The starting design is an antibody Fv set against a MoaD/ThiS family protein from a Bacillota bacterium. All structures and outcomes here are computed, with no affinity ever measured.

Target: MARIVLHLTLRKHAEEKEIELSLQEPMPLLGFLASRQIPADQVGLVVRNGRWEDKNTCLIHNDDRIELFPFLQGG

Starting Fv: VH: QVQLQQSGAELVKPGASVKLSCKASGYNILYGFMQWVKQRPGQGLEWIGEILAIVDRVNYNQKFKGKATLTVDTSSSTAYMQLSSLTSEDSAVYYCANQIKPIYYWGQGTTLTVSS VL: DVVMTQTPLSLPVSLGDQASISCRSSQSVRDSNGNNRLHWYLQKPGQSPKLLIYKASNRASGVPDRFSGSGSGTDFTLKISRVEAEDLGVYFCSQDYTLPITFGGGTKLEIK

The predicted pose of the binder on its target:
Amino acid sequence: MARIVLHLTLRKHAEEKEIELSLQEPMPLLGFLASRQIPADQVGLVVRNGRWEDKNTCLIHNDDRIELFPFLQGG
Amino acid sequence: QVQLQQSGAELVKPGASVKLSCKASGYNILYGFMQWVKQRPGQGLEWIGEILAIVDRVNYNQKFKGKATLTVDTSSSTAYMQLSSLTSEDSAVYYCANQIKPIYYWGQGTTLTVSS
Amino acid sequence: DVVMTQTPLSLPVSLGDQASISCRSSQSVRDSNGNNRLHWYLQKPGQSPKLLIYKASNRASGVPDRFSGSGSGTDFTLKISRVEAEDLGVYFCSQDYTLPITFGGGTKLEIK
């Protein structure tokens, strides 16, 4: 199962601390955000399996842990 | 212009502690991992650890656990590395570096000399 | 830990020569998104390392096009098509695929 963790103000887009996905094929992160009605421009930092990842090219694999952080004002 | 400005050279005695600083400008220090790297003369580069300031998450190289402590003061945009129980093996140049998509920036280095 | 092995350790050249530096990792540093998490740095005497190439083949901003990177998985190459005096120094490869981040031992590019 893939695990998507919404941090800080992004948590308003989900009731669970972690969203679990069962994926048969890799899914683009932008597609996931759209499916959950999470505005992509609110996501400032993506950490995939403990490493920085490009939001626009990120693919979610079934065993991934993806952490999403918002943009913070002034930064 | 992204810039990492490190604190000046340090001369310290064995057994002491020292706190090195790395001031970030031109970007928000909360975004990206701030890395710390050791370089001794005639030896390669060794990764000490990293801090992701937005969640105060620190990953240490096991070799440096107990030796190094990484922190960030977001209000001053400054990362810190404290080195404890200093020995001559800790004499080196220490770099901070930040990974920001797609660019990696390094500070100018801080020379630490541990001498009796 | 992923061991990064650079060859040669010293590379004497004449100005205008082509230079080629090899970096080999003890395991693949290509992630499941297809990124080769292998980077090249140049450290000139008395200076900090500076990024040349990121993710195996992408030139950093301001890096001349005479620098090129290639390779995938475990075997990587940095090439300099026409060496200039400003290119002299020590070249390091580094992987950030997995922790701890590790560096190659360096290759000193120097004039014959």

Numbering runs sequentially along each chain; H: and L: mark the antibody's heavy and light chains, and target residues have no prefix.

The heavy chain covers a hydrophobic patch of strand and loop. H:L30, H:Y31, H:F33, H:I54 and H:V55 share a surface made of L8, L45, V47, F69, F71 and L72, while H:K101 lies against W52. Salt bridges join H:E50 to R51 and H:R57 to E67. The light chain's contribution is more polar, with CDR-L1 hydrogen bonding to R48, E53 and the backbone of W52, L59 and H61.

## Candidate 1

H:V55S + H:R57L + H:K101N + L:N35E replaces residues that, respectively, pack on F69, pair with E67, rest on W52 and hydrogen bond to E53. Predicted affinity is much lower, and no reliable pose emerges. Shedding nonpolar surface and a salt bridge while putting an acid near E53 could each contribute. The starting design remains the parent.

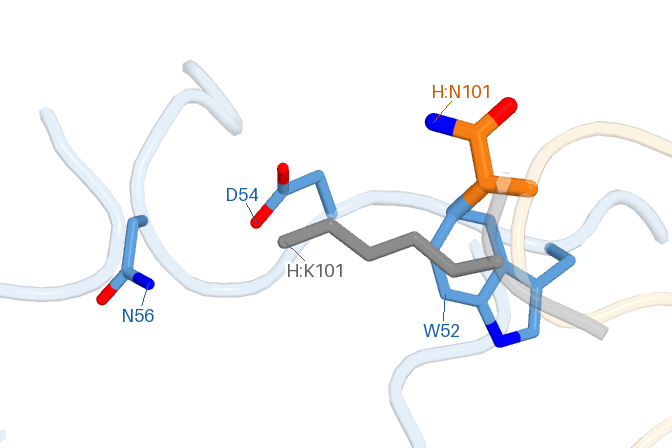
H:K101N beside W52, D54 and N56, with the old side chain gray, the new one orange and target residues blue. Dashes in these pictures mark polar contacts in a single prediction; some don't hold up in repeat predictions, and the text doesn't count them.

## Candidate 2

In H:I54V + H:R57N, the isoleucine being replaced touches L8, F69 and L72, and the arginine pairs with E67. This candidate is predicted to bind more weakly and is dropped. Valine reaches only F69, and asparagine finds no stable partner, so either lost packing or lost charge pairing could be responsible.

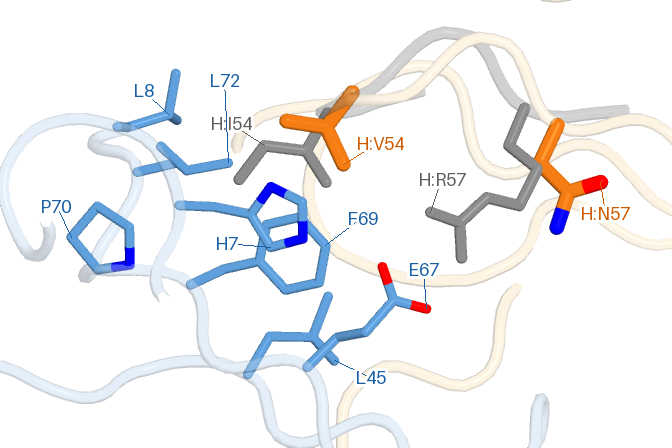
H:I54V + H:R57N with L8, E67, F69 and L72.

## Candidate 3

H:I54V + L:S32T shortens the same isoleucine and changes a CDR-L1 serine that hydrogen bonds to R48 and H61. The pair is predicted to improve binding and becomes the parent. Threonine keeps the serine's contacts and adds a methyl group, while H:V54 again touches only F69. The contacts do not explain the gain, but they leave H:R57N the likelier liability in candidate 2.

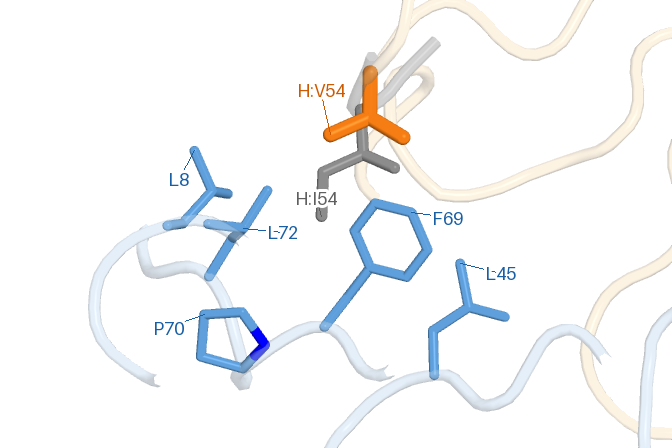
H:I54V with L8, F69 and L72.

## Candidate 4

H:I100Y + H:P102K + L:D96E + L:Y97L alters both CDR3 loops. H:I100 has no stable contact, H:P102 rests on W52, and the light-chain residues just graze R51. Predicted affinity is higher, and all four mutations carry forward. L:E96 now forms a salt bridge with R51, plausibly thanks to its extra methylene. H:K102 stays on W52, H:F33 gains G50, R51 and W52, and H:Y100 and L:L97 make no lasting contact. No single mutation can be credited.

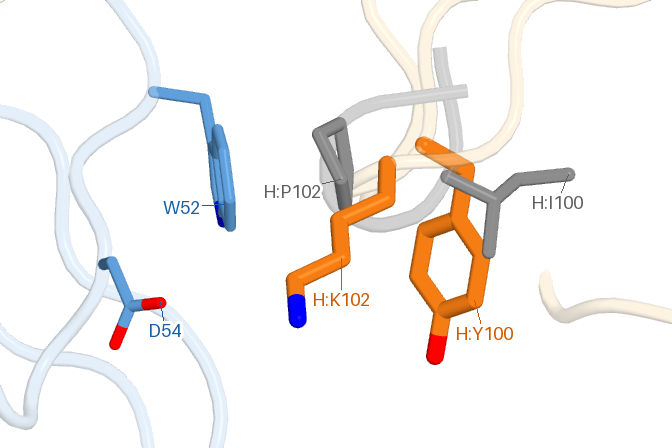
H:P102K + H:I100Y near W52 and D54.

## Candidate 5

H:K101L + L:R37V acts around W52. In the parent, the lysine packs on that tryptophan and hydrogen bonds to the G44 backbone; the arginine binds the W52 backbone and pairs with E53. The candidate is predicted to bind far more weakly and is set aside. Leucine only brushes W52, valine reaches nothing consistently, and L:N35 also loses E53. Shorter aliphatic side chains apparently cannot stand in for this polar network.

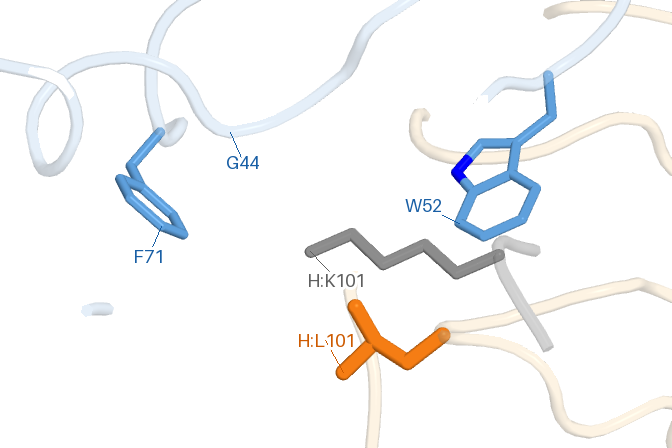
H:K101L with G44, W52 and F71.

## Candidate 6

H:Y27M + H:I103D changes positions in CDR-H1 and CDR-H3 that have no steady hold on the target. It is predicted to bind more tightly and takes over as parent. The new residues make no steady contact either. An effect on loop conformation is possible, but the contacts offer no explanation.

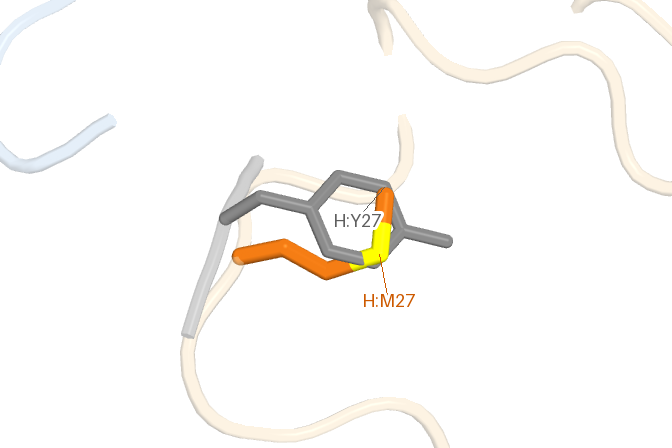
H:Y27M, with no target residue close enough to draw.

## Candidate 7

H:V54I + H:Y100I + H:K101E + L:E96D restores three starting residues and reverses the charge at H:101. H:V54 touches F69, H:Y100 has no stable partner, H:K101 engages G44 and W52, and L:E96 pairs with R51. The combination is predicted to impair binding, so the parent stands. Isoleucine regains L8 and L72, but the G44 hydrogen bond and the L:96 salt bridge disappear, and H:Y31 slips off F69 and P70. Those losses probably outweigh the recovered packing.

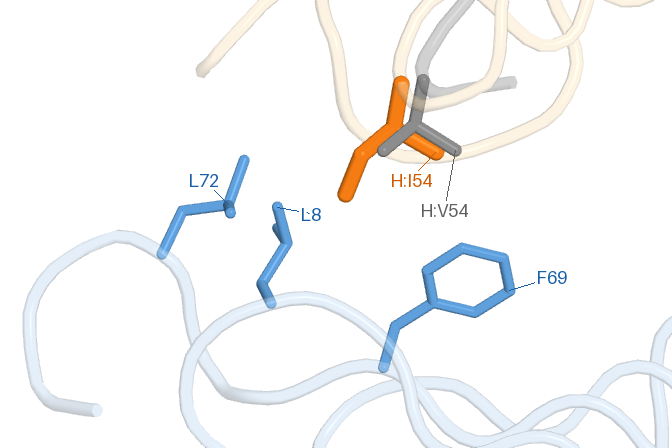
H:V54I with L8, F69 and L72.

## Candidate 8

H:N28Y + H:K101W puts aromatics in place of an asparagine that skims L72, Q73 and G75 and the lysine on G44 and W52. Predicted affinity is lower, and neither is kept. Tyrosine packs along L72 to G74, while tryptophan retains the lysine's contacts and adds a backbone hydrogen bond to W52. However, H:Y31 loses its packing on P70 and H:K102 leaves W52, suggesting that the added bulk displaces neighbors.

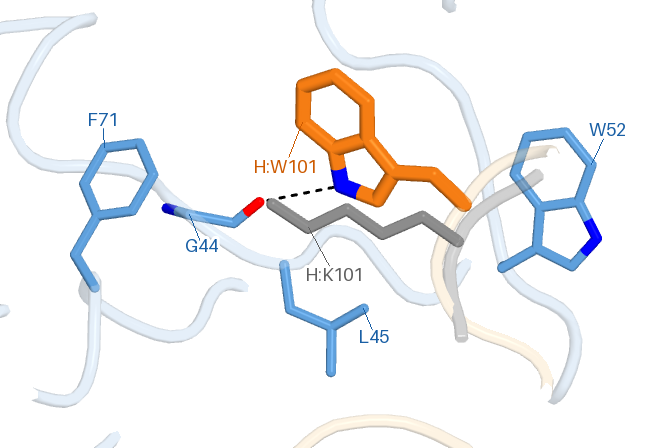
H:K101W with G44, L45, W52 and F71.

## Candidate 9

H:Y31N + H:V54Y replaces the tyrosine that spans L45, F69, P70 and L72, along with the valine on F69. This one is predicted to bind more weakly and goes no further. H:N31 holds only L72. H:Y54 reaches H7, L8 and F69, and H:N28 gains backbone hydrogen bonds, but H:F33 loses R51 and W52. New contacts at the edge seem a poor trade for a ring across the hydrophobic patch.

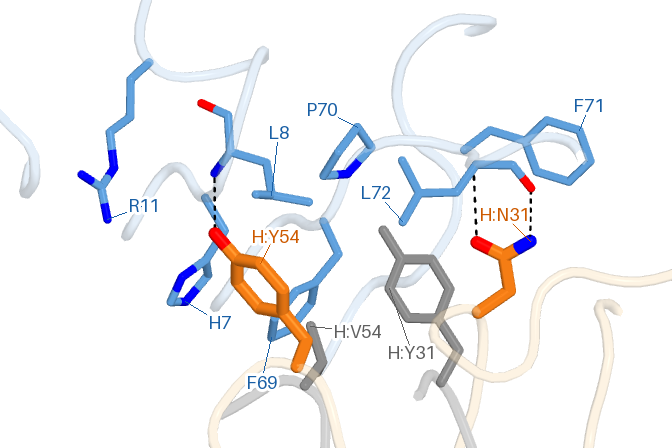
H:Y31N + H:V54Y with H7, L8, F69, P70 and L72.

## Candidate 10

H:F33E + H:V54F changes the phenylalanine lying over V47, G50, R51 and W52, and again enlarges the valine on F69. Predicted affinity falls sharply, leaving the parent in place. With no trustworthy pose, any reason is tentative: a carboxylate against V47 would be costly to desolvate, and a ring at H:54 may crowd the interface.

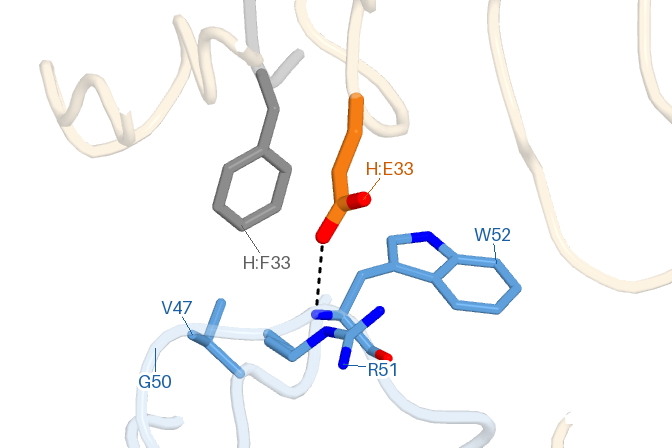
H:F33E with V47, G50, R51 and W52.

## Candidate 11

H:N28S + H:L52F replaces residues with only glancing contacts, the asparagine near L72, Q73 and G75 and the leucine near V47. The result is predicted to bind more tightly and is the new parent. H:F52 packs against L45, V47 and F69, while H:S28 merely brushes L72. H:K101 gains L45, though H:F33 loses W52. Better filling of the hydrophobic strand surface is the likely reason, although the phenylalanine is not tested alone.

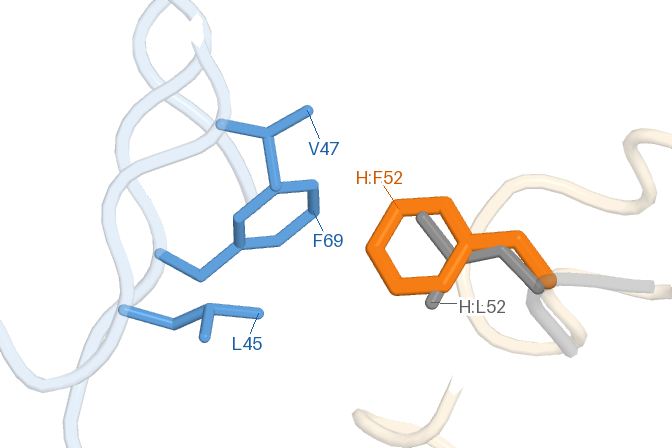
H:L52F with L45, V47 and F69.

## Candidate 12

H:Y31W + H:F33Y + H:V54L + L:L99T looks chemically conservative, for the most part. H:Y31 packs across the patch and hydrogen bonds to the P70 backbone, H:F33 sits on V47, H:V54 touches F69, and L:L99 grazes R51. The set is predicted to impair binding severely and is discarded. Tryptophan gives up F69 and P70, tyrosine moves from V47 to G50, leucine adds L8, and threonine changes little. H:F52 also loses V47, and H:K101 loses G44 and L45. Enlarging several neighbors together probably disrupts their fit.

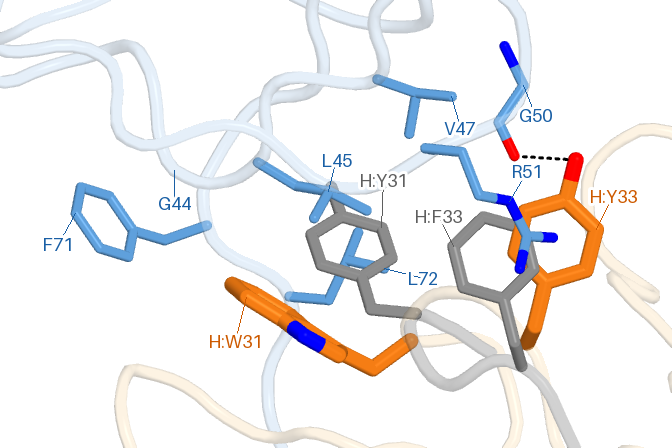
H:Y31W + H:F33Y with G44, L45, V47, G50 and L72.

## Candidate 13

In H:S28L + H:F52T + L:L97N + L:I101L, only H:F52 has substantial contacts beforehand, with L45, V47 and F69. H:S28 brushes L72, L:I101 brushes R51, and L:L97 has no stable partner. Predicted affinity is lower, so the parent is retained. Of the new residues, only L:L101 touches the target, and faintly. Threonine presumably leaves the strand surface underfilled, despite extra packing by H:M27, H:Y31 and H:F33.

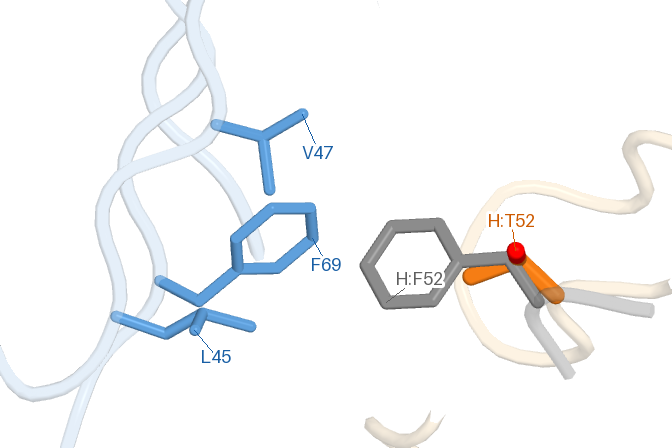
H:F52T with L45, V47 and F69.

## Candidate 14

H:S28N + L:D31E restores the asparagine where serine grazes L72 and lengthens an aspartate lying near the like-charged E53. The pair is predicted to impair binding and is not adopted. Locally it looks attractive, since H:N28 packs on L72 and L:E31 forms a salt bridge with R48. But H:K101 loses G44 and L45, and L:T32 loses its backbone hydrogen bond to H61, which may cost more than the new contacts return.

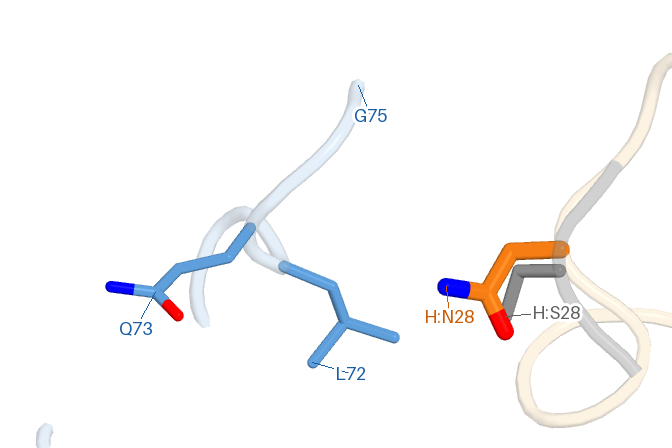
H:S28N with L72, Q73 and G75.

## Candidate 15

H:F33L + H:E50G removes the ring on V47 and the carboxylate paired with R51. The candidate is predicted to bind much more weakly and yields no dependable pose, so the parent is unchanged. Losing packing and charge pairing around the same target turn is a plausible cause, though the two cannot be separated.

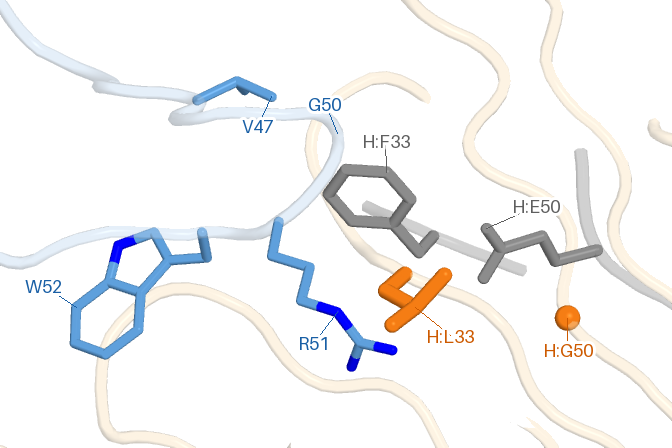
H:F33L + H:E50G with V47, G50, R51 and W52.

## The resulting design

The best design is candidate 11, which carries H:Y27M + H:N28S + H:L52F + H:I54V + H:I100Y + H:P102K + H:I103D + L:S32T + L:D96E + L:Y97L. Its interface is modelled with confidence, and its predicted affinity is far higher than that of the starting Fv.

Sequence: VH: QVQLQQSGAELVKPGASVKLSCKASGMSILYGFMQWVKQRPGQGLEWIGEIFAVVDRVNYNQKFKGKATLTVDTSSSTAYMQLSSLTSEDSAVYYCANQYKKDYYWGQGTTLTVSS VL: DVVMTQTPLSLPVSLGDQASISCRSSQSVRDTNGNNRLHWYLQKPGQSPKLLIYKASNRASGVPDRFSGSGSGTDFTLKISRVEAEDLGVYFCSQELTLPITFGGGTKLEIK

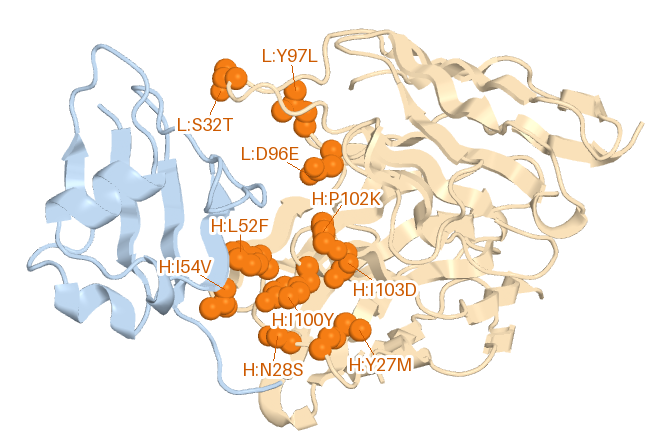
The whole final complex, with the target pale blue, the binder pale orange and side chains that differ from the start as orange spheres.

## What this target wants

The predictions favor closely fitted aromatics over L45, V47, F69, P70 and L72: tyrosine at H:31 and phenylalanine at H:33 and H:52, with small valines at H:54 and H:55 against F69. Around that patch they favor long, complementary charged side chains. H:E50 and L:E96 pair with R51, H:R57 with E67, and L:R37 with E53, while lysines at H:101 and H:102 lie along W52. Small polar residues at L:32, L:33 and L:35 supply hydrogen bonds across R48, E53, L59 and H61.

They argue against giving up those salt bridges, replacing H:F33 or H:K101, and enlarging H:54, although each of these was tried only alongside other mutations. Above all, they disfavor buying a new contact at the expense of its neighbors, since predicted affinity repeatedly falls when established contacts are displaced.